The binder covered a largely helical surface of a TNase-like domain-containing protein from Bacillaceae. On this face of the target, hydrophobic Phe76, Leu80 and Leu116 lay near acidic Asp79 and Glu84. The site continued across a helix end and loop at Ser119 to Leu122, and on to the helix bearing Ile141, Lys144 and Ile145.

Target sequence: MTDSLTAETPPEELSGGDYQKGVVTYVVDGDTFDVKLENGKTERIRPILVNAPEICHKSSPSACEAEPYGDEAADFTKDLLEGETVYLEQDVSERDPYDRLLAYVYLENGQMYQELILSEGLVEVSVYEPDIKYQSHLEKIEQKINKSTTHH

Starting binder, a nanobody: QVQLVESGGGLVQAGGSLRLACIASGRRASKYMMAWFRQAPGKEREFVAAITAVRLITYYGESVKGRFTISRDNAKNTVYLQMNRLKPEDTAVYFCAAGLPNVLLFALPSAYDFWGQGTQVTVSS

Co-folded model of the target and the binder:
């Protein structure tokens, strides 16, 4: 209970930190979106520690089957982020094997995107070392959601 | 900007039922976590219930669990609180609230950015 009152919102860090800043220009799904950075470059962002259910894209194989809540995660992310300013915090790794920029993603009000989408129960925690800075925090959110959605 | 308008309050005898509604309007209204809080005279604002926007995950204050049910209809941008087996201690002004999802802090008023004006519920013995 002690941690339930602590937000992982670093408002002063956003204003004075070394975060990359940009505007979300396109949402692919609940764990992939494009950001046009202040240097003019557009980067494809992969939020660290979360995994959205798969959806079927135009490039997907014809046998593709969408996973539950994948479209809902994409829609939530589009509605939350498209056109909005975000701040990107790097962990240890810069990019994943698909050349996407790995980041913790913050809205202008300091709230972390991973927290918001986990709180809706639309993604799950997915751990890939060494990028684990907020693992314990995000796992607490996931545990809360799993307890709230699991019945016995 | 989100505007919240509550309705359904009134006077009811102990043991009775009431259904509150909160109509939300404005940008992204259908994507916010919604909650009910209540405040009795001389007391701090108390968490009653909350519901997420997409998966409709619900949370309840311990004093109302089993008696109250929160639900929402996203097509109407409306959140409901069904209150059964009402007791005199349920007497309060009930407020609707909205904010971005926060399942660690959902019971705190500070987690919610938008508030309705409140509706009075009075339960007579």
């Amino acid at each position: 209970m002690t941690d339930s009152l602590t937000a992982e919102t670093p408002p002063e860090e956003l204003s004075g930190g070394d975060y990359q800043k940009g505007v979300v220009t396109y949402v692919v799904d609940g764990d992939t979106f494009d950001v046009k950075l202040e240097n003019g470059k557009t980067e494809r962002i992969r939020p660290i520690l979360v995994n959205a259910p798969e959806i079927c894209h135009k490039s997907s194989p014809s046998a593709c089957e969408a996973e539950p809540y994948g479209d809902e995660a994409a829609d939530f992310t589009k509605d939350l982020l498209e056109g909005e300013t975000v701040y990107l915090e790097q962990d240890v790794s810069e990019r994943d094997p698909y050349d996407r920029l790995l980041a913790y993603v913050y809205l202008e009000n300091g709230q972390m995107y991973q927290e918001l989408i986990l709180s809706e129960g639309l993604v799950e925690v997915s751990v890939y070392e060494p990028d684990i800075k907020y693992q314990s925090h995000l796992e607490k959110i996931e545990q809360k959601i799993n307890k709230s959605t699991t019945h016995h | 900007q989100v505007q919240l308008v509550e309705s359904g309050g009134g006077l009811v005898q102990a043991g009775g039922s009431l259904r509150l509604a909160c109509i939300a309007s404005g940008r992204r209204a259908s994507k916010y976590m919604m909650a009910w809080f209540r405040q009795a005279p001389g007391k701090e604002r108390e968490f009653v219930a909350a519901i997420t926007a997409v998966r409709l995950i619900t949370y309840y204050g311990e004093s109302v669990k089993g008696r109250f049910t929160i639900s929402r209809d996203n097509a109407k941008n409306t959140v409901y609180l069904q209150m059964n087996r009402l007791k005199p201690e349920d007497t309060a002004v009930y407020f609707c609230a909205a904010g971005l999802p926060n399942v660690l802090l959902f019971a705190l008023p500070s987690a919610y950015d938008f508030w309705g004006q409140g509706t009075q519920v009075t339960v007579s013995s």

Numbering is sequential along each chain and follows no antibody scheme. All structures and binding outcomes here were computed predictions, not measurements.

## Trial 1: A53Y+L108P

In the binder, CDR2's Ala53 made a backbone hydrogen bond to target Glu120, and CDR3's Leu108 rested on target Leu5. Predicted affinity was lower than for the starting design. Tyr53 kept the bond but added no contact, while Pro108 lost hold of Leu5. Either mutation could have been responsible.

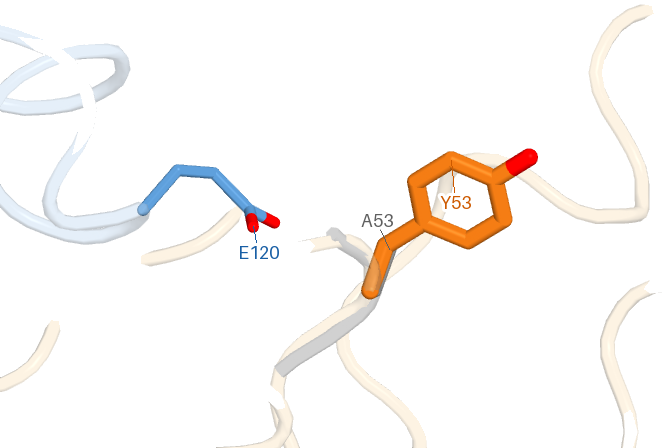
A53Y beside target Glu120, with the old side chain in gray, the new one in orange and the target in blue. Throughout, dashed lines are the polar contacts of just the one model drawn; the description keeps to bonds found in a majority of the models.

## Trial 2: L100P+L104W

Both leucines belonged to the binder's CDR3: Leu100 lay against target Leu80, Gln111 and Leu116, and Leu104 against target Ile141. The pair gave far lower predicted affinity. The binder could not be placed reliably, so its contacts offered no explanation. Proline may have distorted the loop, or tryptophan may have been too large.

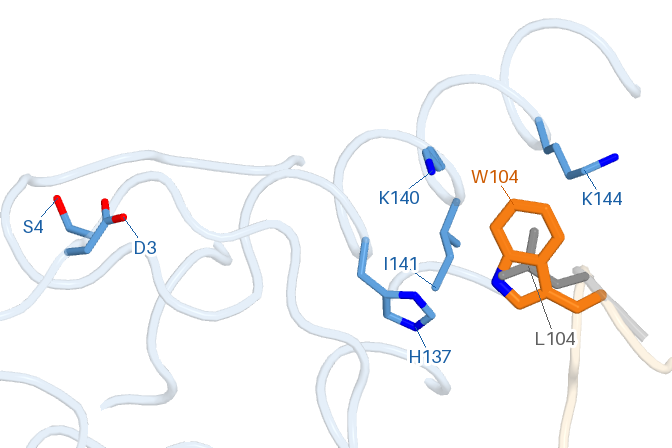
L104W with target Asp3, Ser4, His137, Lys140, Ile141 and Lys144.

## Trial 3: R55Q

Binder Arg55, in CDR2, touched target Tyr69, Gly121 and Leu122 and hydrogen-bonded to the Gly121 backbone. With glutamine, predicted affinity was lower. Gln55 preserved all these contacts and also touched target Glu120, so lost contacts did not explain the result. Arginine's positive charge may have suited this acidic neighborhood.

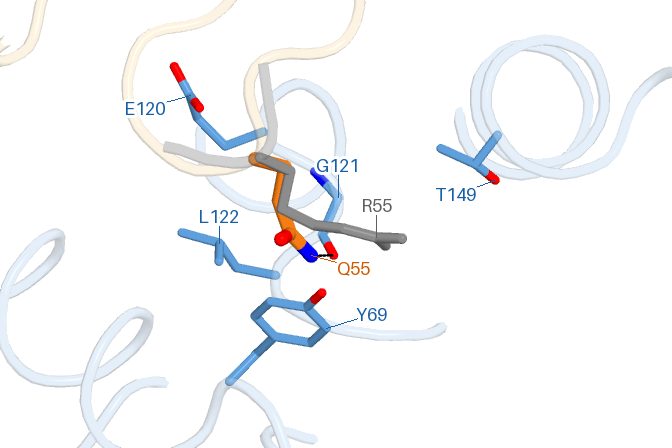
R55Q among target Tyr69, Glu120, Gly121 and Leu122.

## Trial 4: R55S+L100Q

This trial replaced binder Arg55, on the target's Gly121 loop, and binder Leu100, on target Leu80, Gln111 and Leu116. Predicted affinity came out lower. Ser55 bonded to the target's Glu120 backbone but gave up arginine's packing, and Gln100 only grazed leucine's partners. Salt bridges to target Glu84 also disappeared. Poorer packing at either position was a plausible cause.

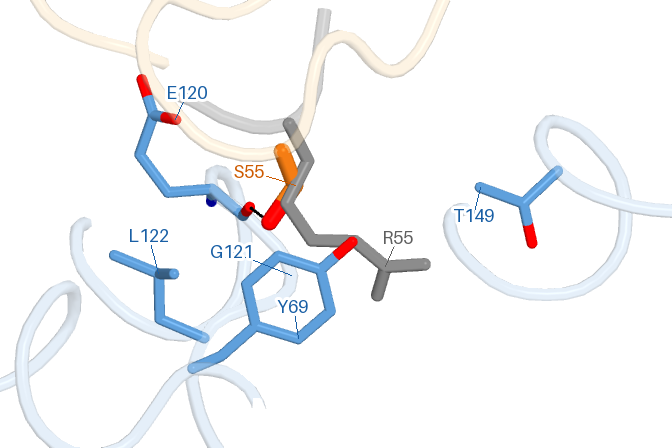
R55S with target Tyr69, Glu120, Gly121 and Leu122.

## Trial 5: I57D+N102T

Ile57 in the binder's CDR2 leaned on target Ile145 and Thr149, while Asn102 in CDR3 scarcely reached target Ser119. The result was lower predicted affinity. Thr102 met target Glu115, but Asp57 lost Ile145, and two CDR2 hydrogen bonds to the target went missing. A carboxylate was probably a poor partner for hydrophobic Ile145, though I57D was not tested alone.

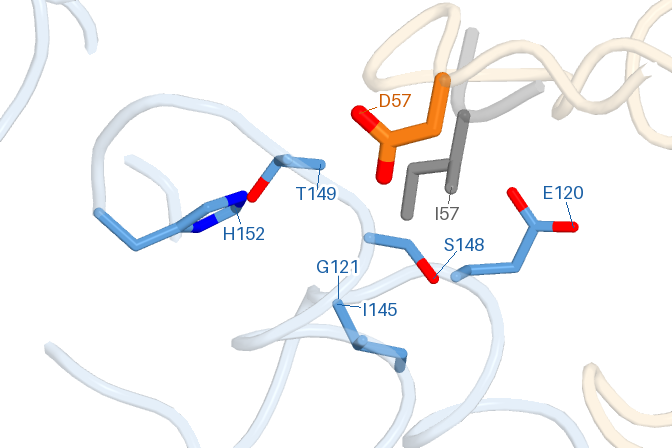
I57D near target Ile145, Ser148 and Thr149.

## Trial 6: T52N+Y59R

In the binder's CDR2, Thr52 brushed target Ser119 and Glu120, and Tyr59 lay on target Ser148. Together the mutations lowered predicted affinity. Asn52 hydrogen-bonded to the target backbone at Ser119 and Glu120, and Arg59 did so at Lys144. These new bonds may not have repaid the cost of stripping water from polar groups and losing the aromatic packing.

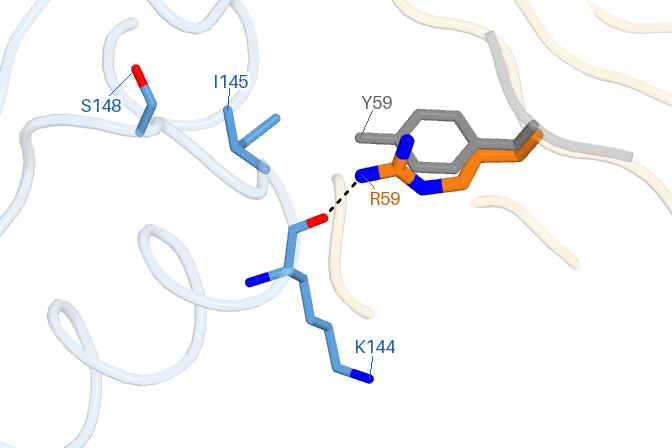
Y59R alongside target Lys144, Ile145 and Ser148.

## Trial 7: A53G+F106Y

Binder Ala53 held target Glu120 through a backbone hydrogen bond, and CDR3's Phe106 just reached target Lys144. Predicted affinity was higher, and this design became the running best. Both positions kept the same contacts. Elsewhere, binder Leu104 gained target Lys140, while the salt bridges to target Glu84 were lost. Glycine may have let CDR2 relax, but the contacts gave no clear reason, and neither mutation could be credited alone.

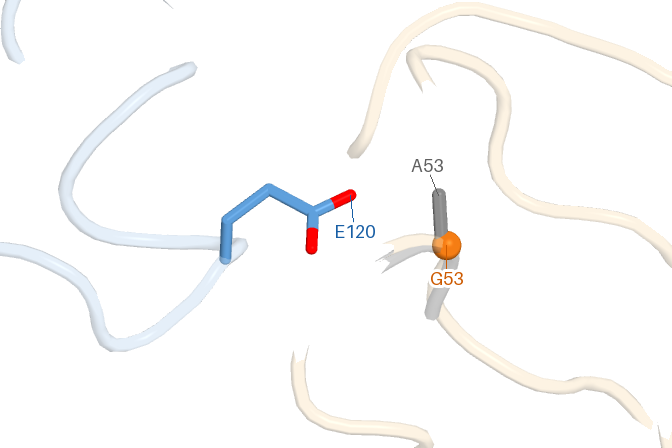
A53G next to target Glu120.

## Trial 8: R28K+K31L

In the running best's CDR1, Arg28 had no stable partner, and Lys31 touched target Phe76 and Asp79. The pair yielded higher predicted affinity and was carried forward. Lys28 formed a salt bridge with Asp79, Leu31 extended the packing to target Leu80, and binder Arg27 bonded to the Asp79 backbone. The combination likely worked by matching a charge to the acid and a nonpolar side chain to the hydrophobic patch.

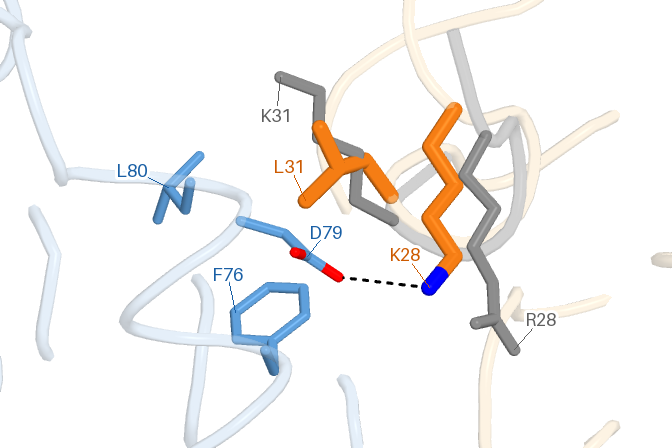
R28K+K31L with target Phe76, Asp79 and Leu80.

## Trial 9: L31F+L100W

Binder Leu31 covered target Phe76, Asp79 and Leu80, and binder Leu100 covered target Leu80, Gln111 and Leu116. Predicted affinity was far lower with the two aromatics. Phe31 traded Leu80 for target Asp75, while Trp100 left Gln111 and Leu116 for the residues Leu31 had covered. The two large rings may have competed for one patch.

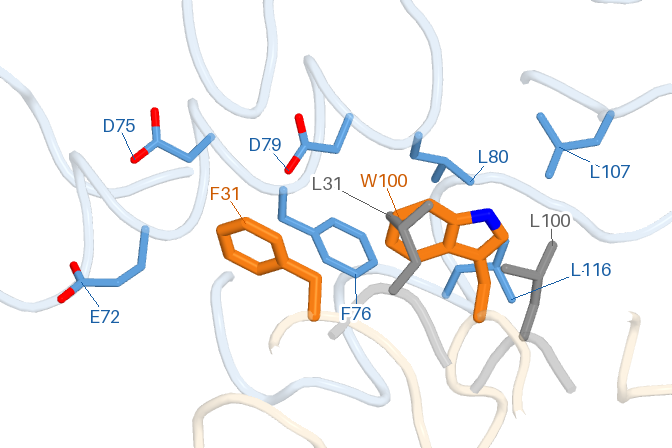
L31F+L100W with target Asp75, Phe76, Asp79, Leu80 and Leu116.

## Trial 10: P101V

Pro101, in the binder's CDR3, sat against target Ser119 and Glu120. Valine gave higher predicted affinity and joined the running best. Val101 itself only skimmed target Leu116 and Ser119. However, binder Leu100 exchanged packing on target Gln111 for a backbone hydrogen bond to it, and binder Leu104 reached target Lys144. Removing proline's constraint perhaps let the loop settle better, despite some packing lost elsewhere.

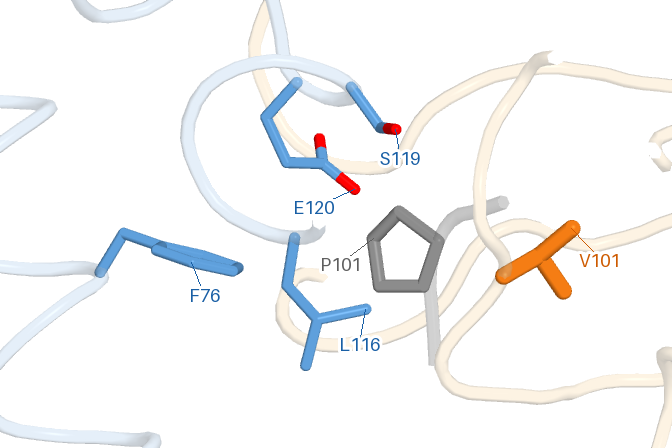
P101V near target Phe76, Leu116, Ser119 and Glu120.

## Trial 11: T52F+Y106T

Binder Thr52 made only light contact with target Ser119 and Glu120, and binder Tyr106 by now rested on target Lys144. Against the running best, predicted affinity was far lower. Phe52 packed against target Ser119, Glu120 and Ile145, but neighboring Gly53 lost its bond to Glu120, and Thr106 had no lasting contact. The ring may have displaced CDR2, or the lost Lys144 contact may have mattered.

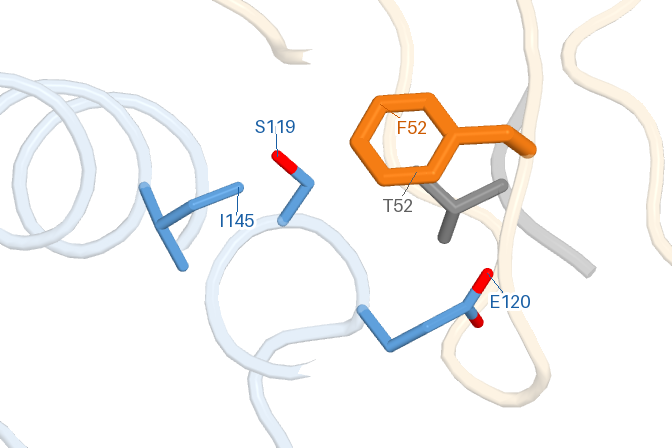
T52F with target Ser119, Glu120 and Ile145.

## Trial 12: L31F+V54A

Binder Leu31 lay on target Phe76, Asp79 and Leu80. CDR2's Val54 touched target Glu72 and Leu122, and its backbone bonded to target Glu120. This variant had lower predicted affinity. Phe31 again slid off Leu80 toward target Asp75, and Ala54 retained only Leu122. Phenylalanine may have been too big for its place, alanine too small, or both.

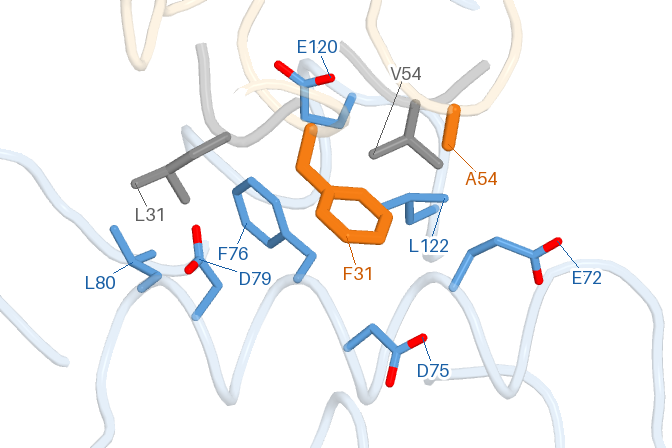
L31F+V54A among target Glu72, Asp75, Phe76, Leu80, Glu120 and Leu122.

## Trial 13: I57L

Binder Ile57 contacted target Ile145 and Thr149. Predicted affinity was essentially unchanged, and the running best kept isoleucine. Leu57 met the same two residues, suggesting that nonpolar bulk mattered more here than exact branching.

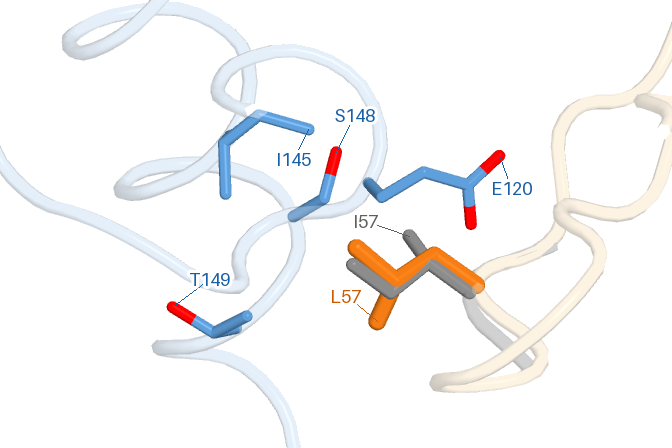
I57L beside target Ile145, Ser148 and Thr149.

## Trial 14: I57R+L105I

Binder Ile57, on target Ile145 and Thr149, was mutated along with CDR3's Leu105, which touched target Leu5. Lower predicted affinity followed. Arg57 kept Ile145 but lost Thr149, and nearby binder Tyr59 let go of target Ser148. Ile105 left Leu5 and only brushed target Gln111. Looser packing at either site could have accounted for the drop.

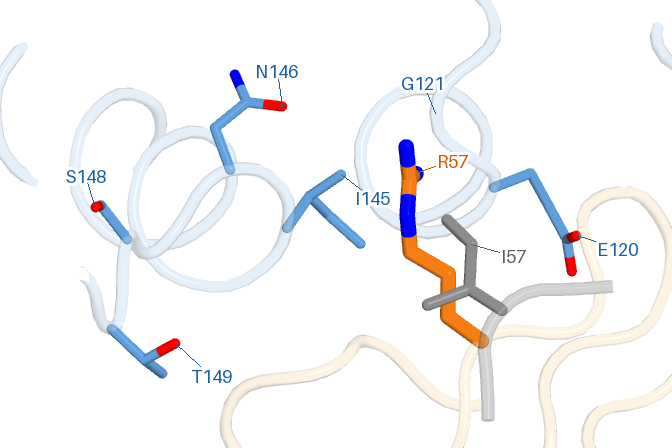
I57R near target Ile145, Asn146, Ser148 and Thr149.

## Trial 15: V54N+Y106W

Binder Val54 engaged target Glu72, Glu120 and Leu122, while binder Tyr106 lay against target Lys144. Predicted affinity was far lower. No dependable arrangement of the complex emerged, leaving the cause uncertain. Polar asparagine may have suited Leu122 poorly, or tryptophan may have crowded CDR3.

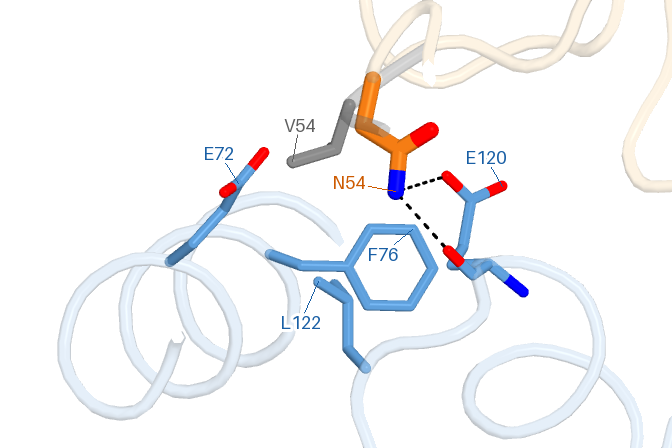
V54N with target Glu72, Phe76, Glu120 and Leu122.

## Trial 16: G53K

Binder Gly53 met the target through a backbone hydrogen bond to Glu120. This single mutation left predicted affinity far lower. Lys53 kept the bond but formed no salt bridge with Glu120. In CDR1, Arg27 lost its bond to target Asp79, and Lys28 switched from Asp79 to target Glu84. A long side chain may have shifted the binder's seating, consistent with the earlier tyrosine and glycine results.

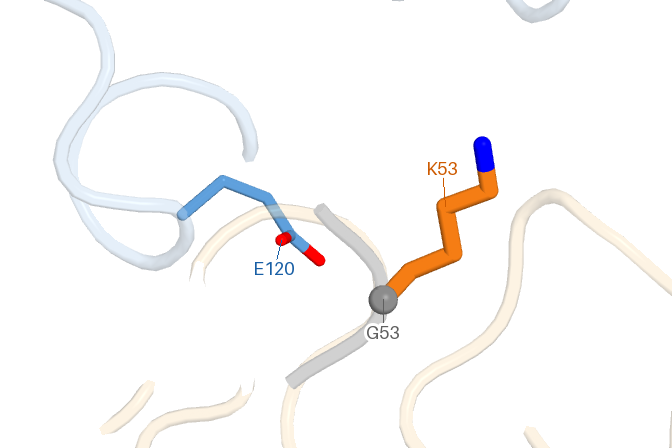
G53K beside target Glu120.

## What the predictions favored

The best design overall came from trial 10 and carried R28K+K31L+A53G+P101V+F106Y. Its predicted affinity was far higher than the starting design's, and its interface was modelled with confidence.

Final sequence: QVQLVESGGGLVQAGGSLRLACIASGRKASLYMMAWFRQAPGKEREFVAAITGVRLITYYGESVKGRFTISRDNAKNTVYLQMNRLKPEDTAVYFCAAGLVNVLLYALPSAYDFWGQGTQVTVSS

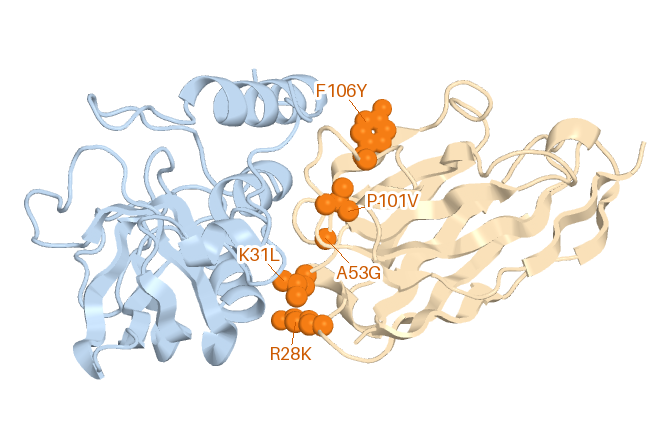
The final complex, with the target in pale blue, the binder in pale orange and side chains that differ from the start as orange spheres.

Over the target's Phe76, Leu80 and Leu116 patch, the predictions favored leucine-sized side chains at binder positions 31 and 100, with binder Lys28 pairing with target Asp79. At the target's Glu120 to Leu122 stretch, they favored a CDR2 with small Thr52, Gly53, nonpolar Val54 and positively charged Arg55, held by backbone hydrogen bonds.

Along the target's Lys140 to Thr149 stretch, the favored binder placed aliphatic residues at 57 (isoleucine or leucine), 103 and 104, and tyrosines at 59 and 106. Valine was preferred to proline at binder position 101, despite touching the target less.

The predictions disfavored lysine at binder position 53 and glutamine at 55, each tested alone. Paired mutations argued less directly against aromatics at 31, 52, 53, 100 and 104, charges at 57, polar side chains at 54 and 100, and new prolines in CDR3. Extra contacts alone did not ensure higher predicted affinity.